Researcher: The target is an anti-sigma factor antagonist from Bacteroidales.

Target sequence: MTQIIKEGGKTIIKTGSRIDTMNANQFEQDIQPALKEGGVDLEMDCTELTYMASSGLRIIQKTMRIVTQLKGQFKITNVSPEIYKILAMTGFTKFMKVEQKKA

Starting minibinder: SAIERDFDRLNRFFDRNPDRPSMFDQIEFLIDIADLLEKYGGRPGQSLSQAAFAAFAKALADAGNDEPWRAQVARVKALYRRLLEAVEAEEAQ

Backbone model:
């Protein structure tokens, strides 16, 4: 479900289809190696993501704080219109790169 | 009520932030609101809660360069009260 892909100093976290209360702790644990080893240039690829609860938003906020402390870059890519709306409404698009899926 | 206690977290945010909060604190606050709306807004007929969240987030974002932070806090608190009343009214039906 969650996959970590490392390519030449860039780390890509590919999400599964949902981040909700039932799996948020597991998702946070699954991404920890990416944050400790390669949190300087980090991408969260949301191609498969169809639903994200507030628990997912908290993980993104924590991740953004960590990457900012490391003076790295963190972007979220391939977001659906619905996920983009949530990220915009909570203010993430104001402070980080969030790229929507192409039409 | 339990709903009123859950929403008291929002008032404590304003008490802790007499000046405009940092970007991380603003995001954390909006996530706290989203969490409350997930708890109360996922029920049938709670589309009002989603619209109220959007209005609430916009009012907070519009606390821009032209107004003192305190004036925007008053507007956000008024929207919070309306949201609480709408959620309680919908649950009473």
């Amino acid at each position: 479900m969650t996959q970590i892909i490392k390519e030449g100093g860039k780390t890509i976290i590919k999400t599964g289809s949902r981040i909700d209360t039932m799996n948020a702790n597991q998702f946070e644990q699954d991404i920890q190696p990416a944050l400790k080893e390669g949190g300087v240039d980090l991408e969260m690829d949301c191609t498969e993501l169809t639903y994200m609860a507030s628990s997912g938003l908290r993980i993104i906020q924590k991740t953004m704080r960590i990457v900012t402390q490391l003076k790295g870059q963190f972007k979220i890519t391939n977001v659906s219109p619905e996920i983009y709306k949530i990220l915009a409404m909570t203010g993430f698009t104001k402070f980080m790169k969030v790229e929507q899926k192409k039409a | 009520s339990a709903i009123e206690r859950d929403f008291d977290r929002l008032n404590r945010f304003f008490d802790r932030n007499p000046d405009r909060p940092s970007m991380f604190d603003q995001i954390e606050f909006l996530i706290d609101i989203a969490d409350l709306l997930e708890k109360y807004g996922g029920r049938p007929g709670q589309s009002l809660s989603q619209a109220a969240f959007a209005a609430f987030a916009k009012a907070l974002a519009d606390a821009g360069n032209d107004e003192p932070w305190r004036a925007q806090v008053a507007r956000v608190k008024a929207l919070y009260r309306r949201l609480l009343e709408a959620v309680e009214a919908e649950e009473a039906q």

Modeller: Every structure and change in binding here is predicted, not measured.

Researcher: The first step changes binder Phe24 to Trp. In helix 2, Phe24 rests against target Met64, Arg65 and Thr68. Does this reduce binding?

Modeller: No, predicted binding holds, and the starting design remains the current lead. Trp keeps those neighbours and adds a backbone hydrogen bond to target Gln61, without evident benefit.

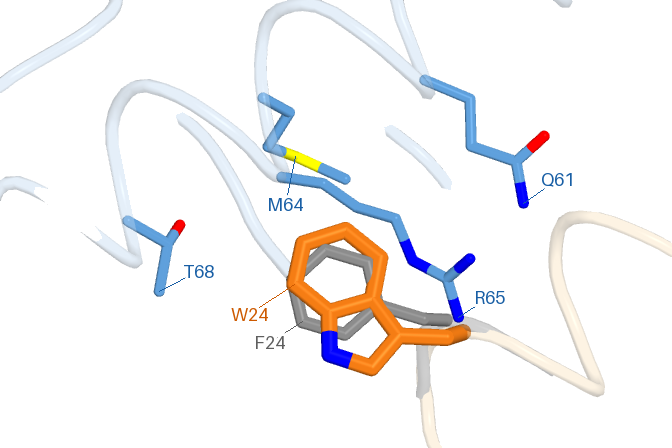
Binder Phe24 (gray) to Trp (orange), with target Gln61, Met64, Arg65 and Thr68 in blue. Each close-up shows one of several predicted models, with close polar atoms joined by dashes; a bond that most other predictions lack is treated as absent in the text.

Researcher: Binder Arg82, in helix 4, has no lasting target contact. What happens to binding with Arg82 to Glu?

Modeller: It is expected to stay put, so Arg stays. Glu makes no lasting contact either, which may explain why reversing the charge is tolerated.

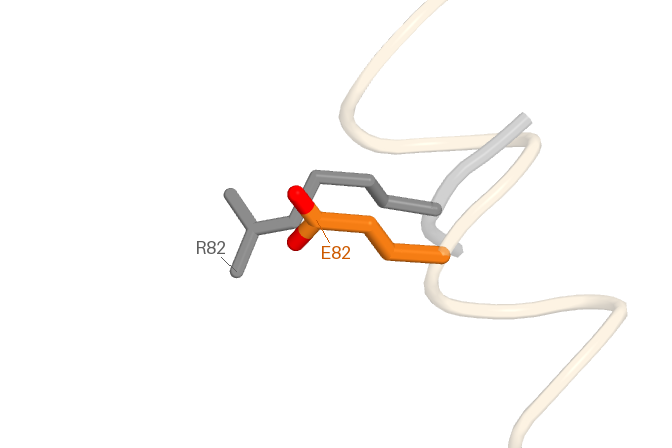
Binder Arg82 to Glu, with no target residue nearby.

Researcher: Binder Ile31, in helix 2, sits among target Leu57, Arg58, Gln61 and Phe92. Does Ile31 to Asp make a stronger binder?

Modeller: No, it is predicted to be weaker, so Ile stays. No reliable placement emerges, but burying a carboxylate beside target Leu57 and Phe92 is probably costly.

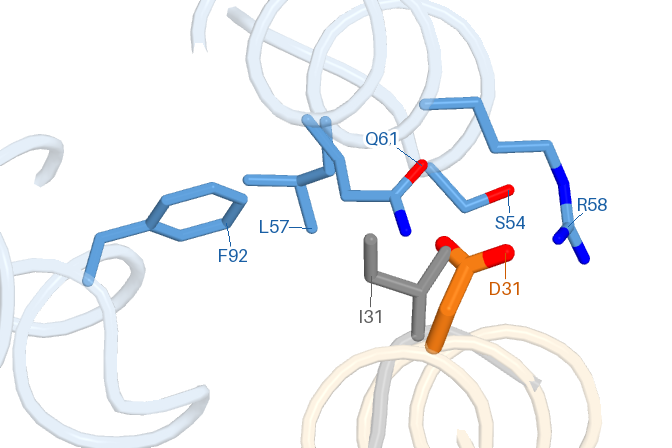
Binder Ile31 to Asp, overlaid on the earlier pose, near target Leu57, Arg58, Gln61 and Phe92.

Researcher: At that same site, does binder Ile31 to Tyr reduce binding?

Modeller: Yes, modelled binding falls, and we keep Ile. The pose is again uncertain; a broad, hydroxyl-tipped ring may not fit where a compact, branched chain does.

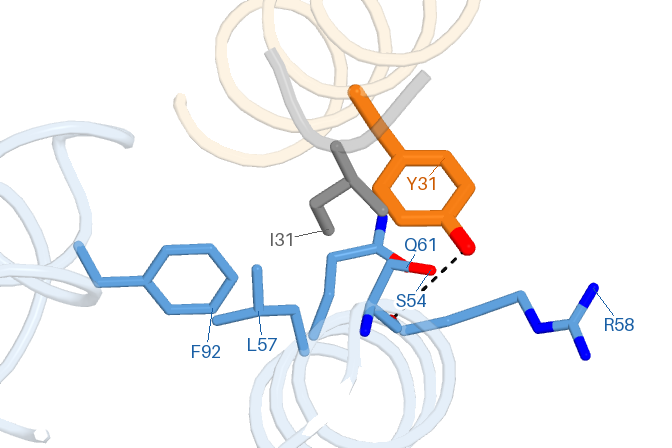
Binder Ile31 to Tyr, with target Leu57, Arg58, Gln61 and Phe92.

Researcher: Binder Ala34, in helix 2, only grazes target Ser54 and Leu57. What happens with Ala34 to Tyr?

Modeller: Predicted binding goes up, making this the current lead. Tyr lies against both residues and reaches target Ile86, while binder Asp35 settles against target Ser54. The ring probably covers a partly hydrophobic surface that a methyl group leaves open.

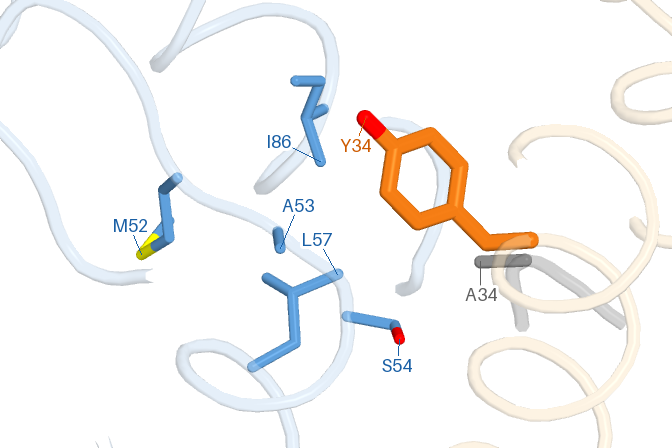
Binder Ala34 to Tyr, with target Ser54, Leu57 and Ile86.

Researcher: With that ring against target Ser54, Leu57 and Ile86, is the binder's Tyr34 to Leu variant stronger than the current lead?

Modeller: No, it is computed to be weaker, so Tyr stays. Leu retains only Ser54, and binder Asp35 loses its snug fit there, although binder Ile27 gains target Gly91. Hydrophobicity without the ring's reach seems insufficient.

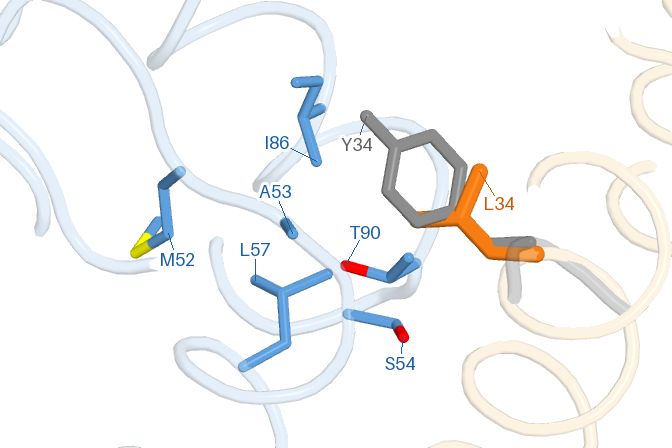
Binder Tyr34 to Leu, with target Ser54, Leu57, Ile86 and Thr90.

Researcher: Does binder Ile31 to Lys, at the site lined by target Leu57, Arg58, Gln61 and Phe92, reduce binding?

Modeller: Yes, predicted binding drops sharply, and Ile stays. There is no trustworthy pose, but Lys would plausibly bring a positive charge into greasy surroundings beside the target's positive Arg58.

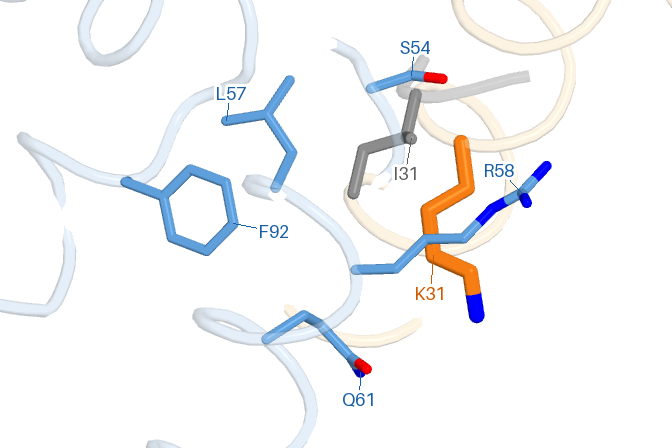
Binder Ile31 to Lys, with target Leu57, Arg58, Gln61 and Phe92.

Researcher: Binder Phe24 now touches target Gln61, Met64, Arg65 and Phe95. What happens with Phe24 to Ala?

Modeller: Binding is expected to go down, so we keep Phe. Ala makes only a backbone hydrogen bond to Gln61. Since Trp is tolerated, this patch appears to favor a large side chain covering it.

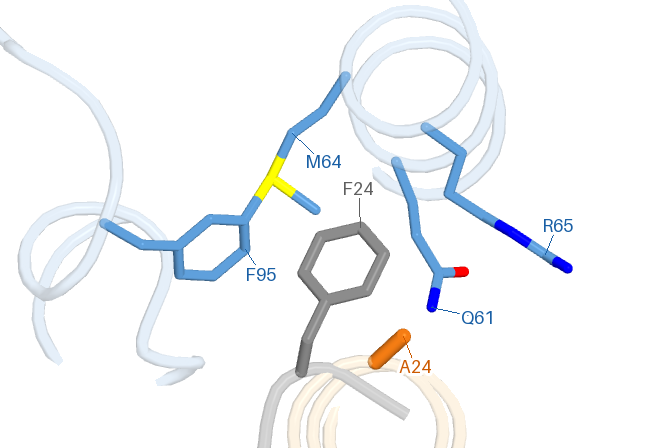
Binder Phe24 to Ala, with target Gln61, Met64, Arg65 and Phe95.

Researcher: Binder Pro21 lies in a loop, without persistent target contact. Is the Pro21 to Phe variant stronger than the current lead?

Modeller: Yes, far stronger in the prediction, and it becomes the current lead. Phe makes no persistent contact itself, but helix 1 engages: binder Glu4 and Phe7 meet target Met89, and binder Asn11 hydrogen-bonds to its backbone. Binder Phe53, in helix 3, leaves target Met89 and Thr90. Replacing the rigid proline may let the helices settle differently on the target.

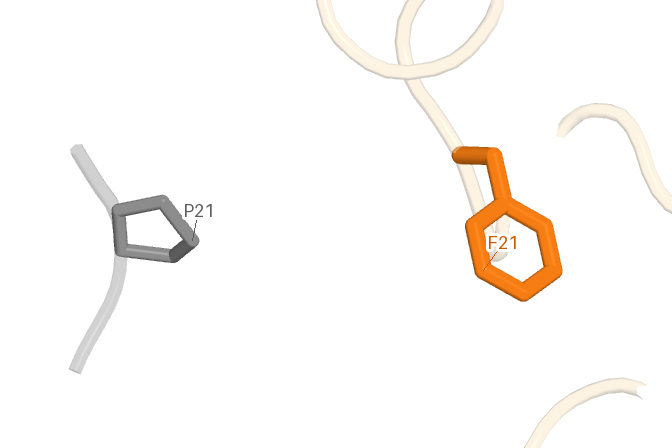
Binder Pro21 to Phe, with the old binder overlaid on the new pose and no target residue nearby.

Researcher: Binder Tyr34 now lies against target Leu57, Ile86, Met89 and Thr90. Does Tyr34 to Lys reduce binding?

Modeller: Yes, the predicted loss is large, so Tyr stays. Lys touches just target Ser54 and Leu57. The new helix 1 contacts with target Met89 disappear, and binder Phe53 and Ala57 return there. A flexible, charged chain probably cannot replace the ring on this mostly nonpolar patch.

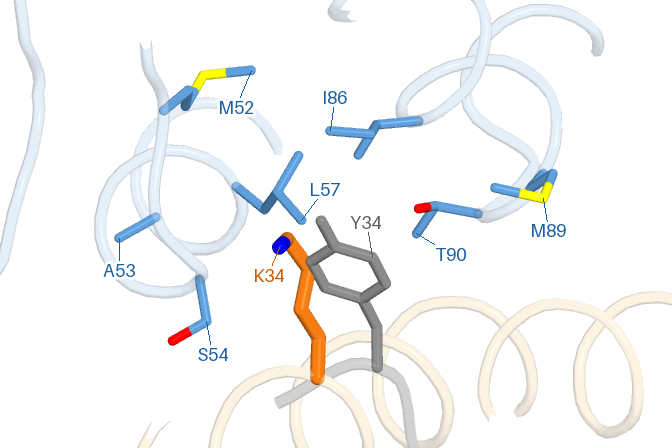
Binder Tyr34 to Lys, with target Ser54, Leu57, Ile86, Met89 and Thr90.

Researcher: Binder Ile27, in helix 2, nestles among target Gln61, Met64, Gly91, Phe92 and Phe95. What happens with Ile27 to Tyr?

Modeller: Modelled binding goes down, and Ile stays. Tyr loses Met64, and binder Ile31 loses target Thr90. The larger ring may nudge the helix out of its close fit.

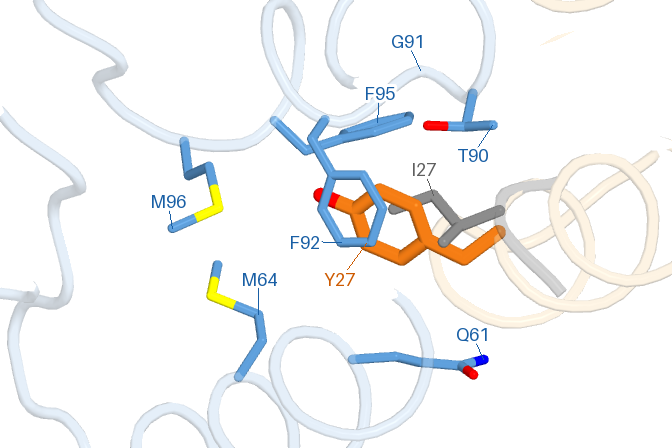
Binder Ile27 to Tyr, with target Gln61, Met64, Phe92 and Phe95.

Researcher: Binder Ile31 currently touches target Leu57, Arg58, Gln61, Thr90 and Phe92. Is the Ile31 to His variant stronger?

Modeller: No, it is predicted to be far weaker, and is dropped. Its placement is unreliable, but the flat, polar ring probably suits this site poorly in both shape and chemistry.

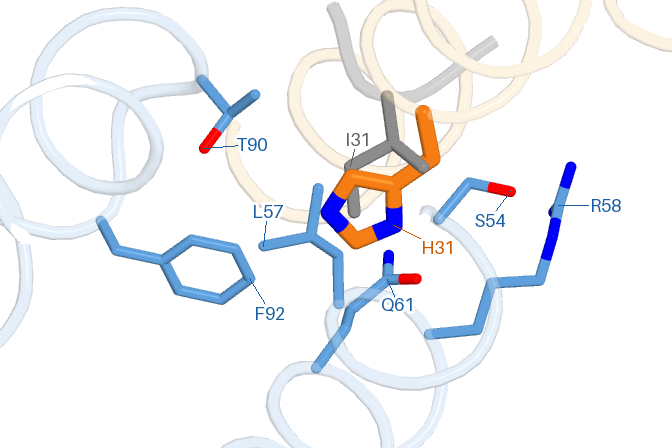
Binder Ile31 to His, with target Leu57, Arg58, Gln61, Thr90 and Phe92.

Researcher: Binder Gly42 is a loop residue with no stable target contact. Does Gly42 to Ala reduce binding?

Modeller: No, it increases predicted binding and joins the current lead. Ala has no stable contact either, so the interface doesn't explain the gain. It might stiffen the loop.

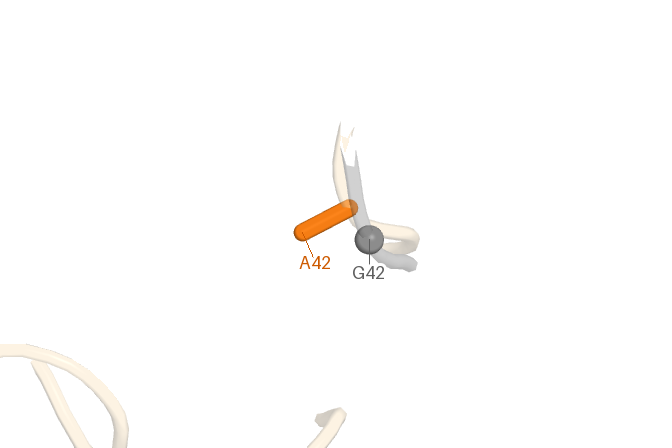
Binder Gly42 to Ala, with no target residue nearby.

Researcher: Binder Ile27 still touches target Gln61, Met64, Gly91, Phe92 and Phe95. What happens with Ile27 to Tyr in this background?

Modeller: Computed binding goes down steeply, so Ile stays. Tyr keeps all those neighbours this time, but binder Ile31 again loses target Thr90. Crowding remains plausible, though the contacts don't explain the larger penalty.

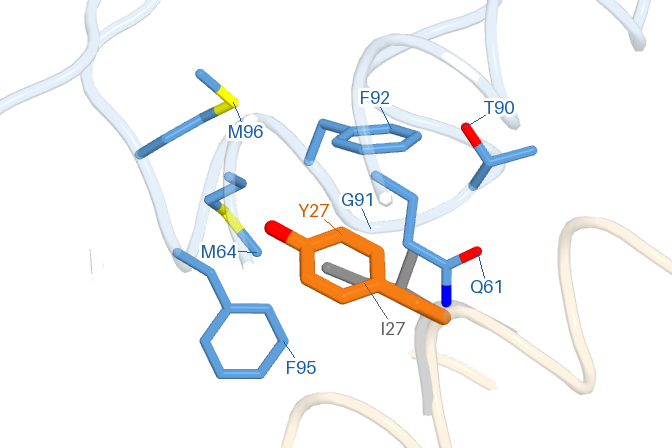
Binder Ile27 to Tyr, with target Gln61, Met64, Thr90, Phe92 and Phe95.

Researcher: Binder Gln50, in helix 3, has no regular partner on the target. Is the Gln50 to Glu variant stronger?

Modeller: No, it is predicted to be equivalent, and Gln stays. Glu finds no partner either, so the added charge probably matters little.

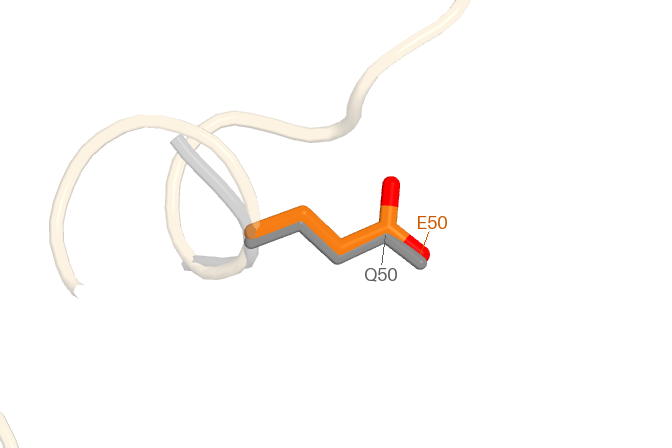
Binder Gln50 to Glu, with no target residue nearby.

Researcher: Binder Met23, in helix 2, leans on target Met64 and Phe95. Does Met23 to Val reduce binding?

Modeller: No, modelled binding holds, and the current lead is unchanged. The shorter Val keeps only Phe95, suggesting that reaching Met64 from here is dispensable.

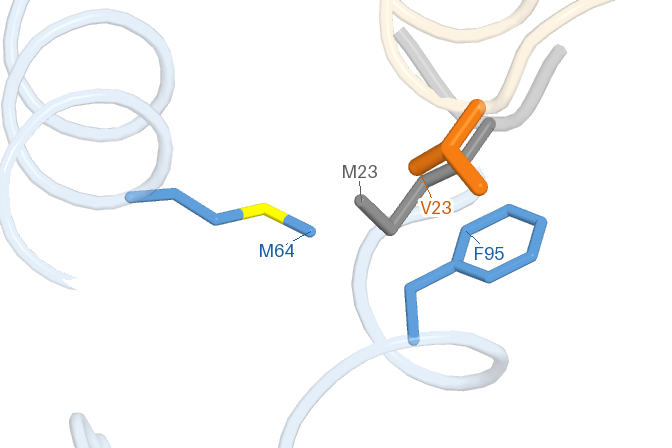
Binder Met23 to Val, with target Met64 and Phe95.

Researcher: Binder Glu4, in helix 1, touches target Lys85 and Met89, forming a salt bridge with the lysine. What happens with Glu4 to Trp?

Modeller: Binding is expected to go down, so Glu stays. Trp keeps Met89 but loses Lys85. Extra hydrophobic surface apparently cannot make up for the charge pair.

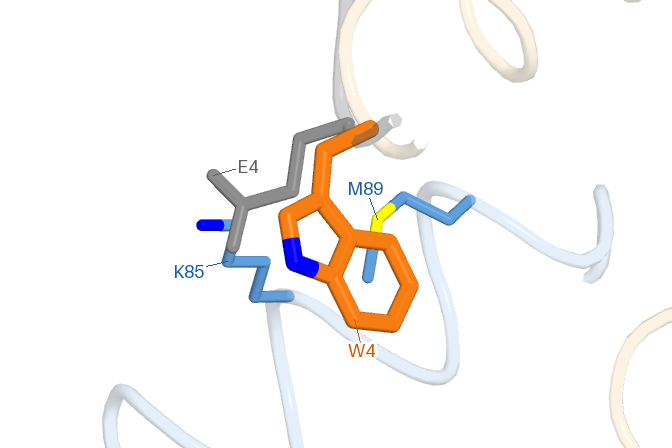
Binder Glu4 to Trp, with target Lys85 and Met89.

Researcher: Binder Leu30, in helix 2, rests on target Thr90. Is the Leu30 to Met variant stronger?

Modeller: No, equivalent in the prediction, so Leu stays. Met keeps that contact, although binder Ile31 loses its own with Thr90. Either medium-sized hydrophobic chain seems adequate.

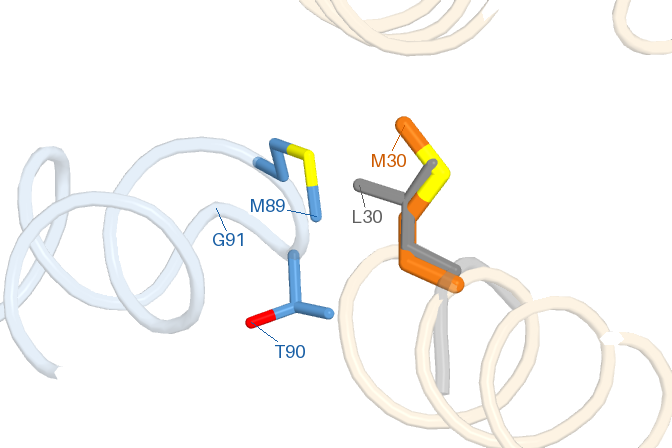
Binder Leu30 to Met, with target Met89, Thr90 and Gly91.

Researcher: Which design is best overall?

Modeller: The one carrying Ala34 to Tyr, Pro21 to Phe and Gly42 to Ala. It is predicted to bind far better than the start, with a confidently modelled interface.

Final sequence: SAIERDFDRLNRFFDRNPDRFSMFDQIEFLIDIYDLLEKYGARPGQSLSQAAFAAFAKALADAGNDEPWRAQVARVKALYRRLLEAVEAEEAQ

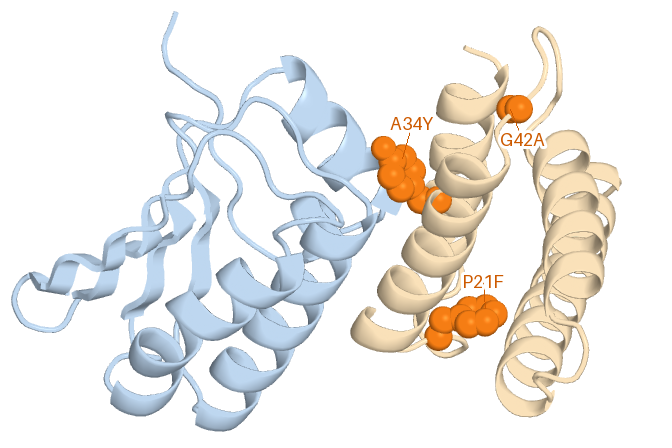
The final complex, with the target pale blue, the binder pale orange and the changed side chains as orange spheres.

Researcher: What does this target want from a binder?

Modeller: The predictions favor a hydrophobic face on binder helix 2. Compact Ile27 and Ile31 fit around target Phe92, a large aromatic at binder position 24 covers target Met64 and Arg65, and binder Tyr34 spans target Leu57, Ile86, Met89 and Thr90. Binder positions 23 and 30 tolerate the conservative swaps tried.

Polar partners surround this face: binder Glu4 pairs with target Lys85, binder Asp15 with target Lys94, and binder Asp32 and Asp35 with target Arg58, while binder Glu38 hydrogen-bonds to target Ser54. Of these, only Glu4 is probed by an edit. In the binder's loops, Phe21 and Ala42 are favored, probably for indirect reasons.

The predictions argue against charges or polar rings at binder position 31, Tyr at 27, shrinking 24 to Ala, trading Tyr34 for Leu or Lys, and giving up the Glu4 salt bridge for bulk.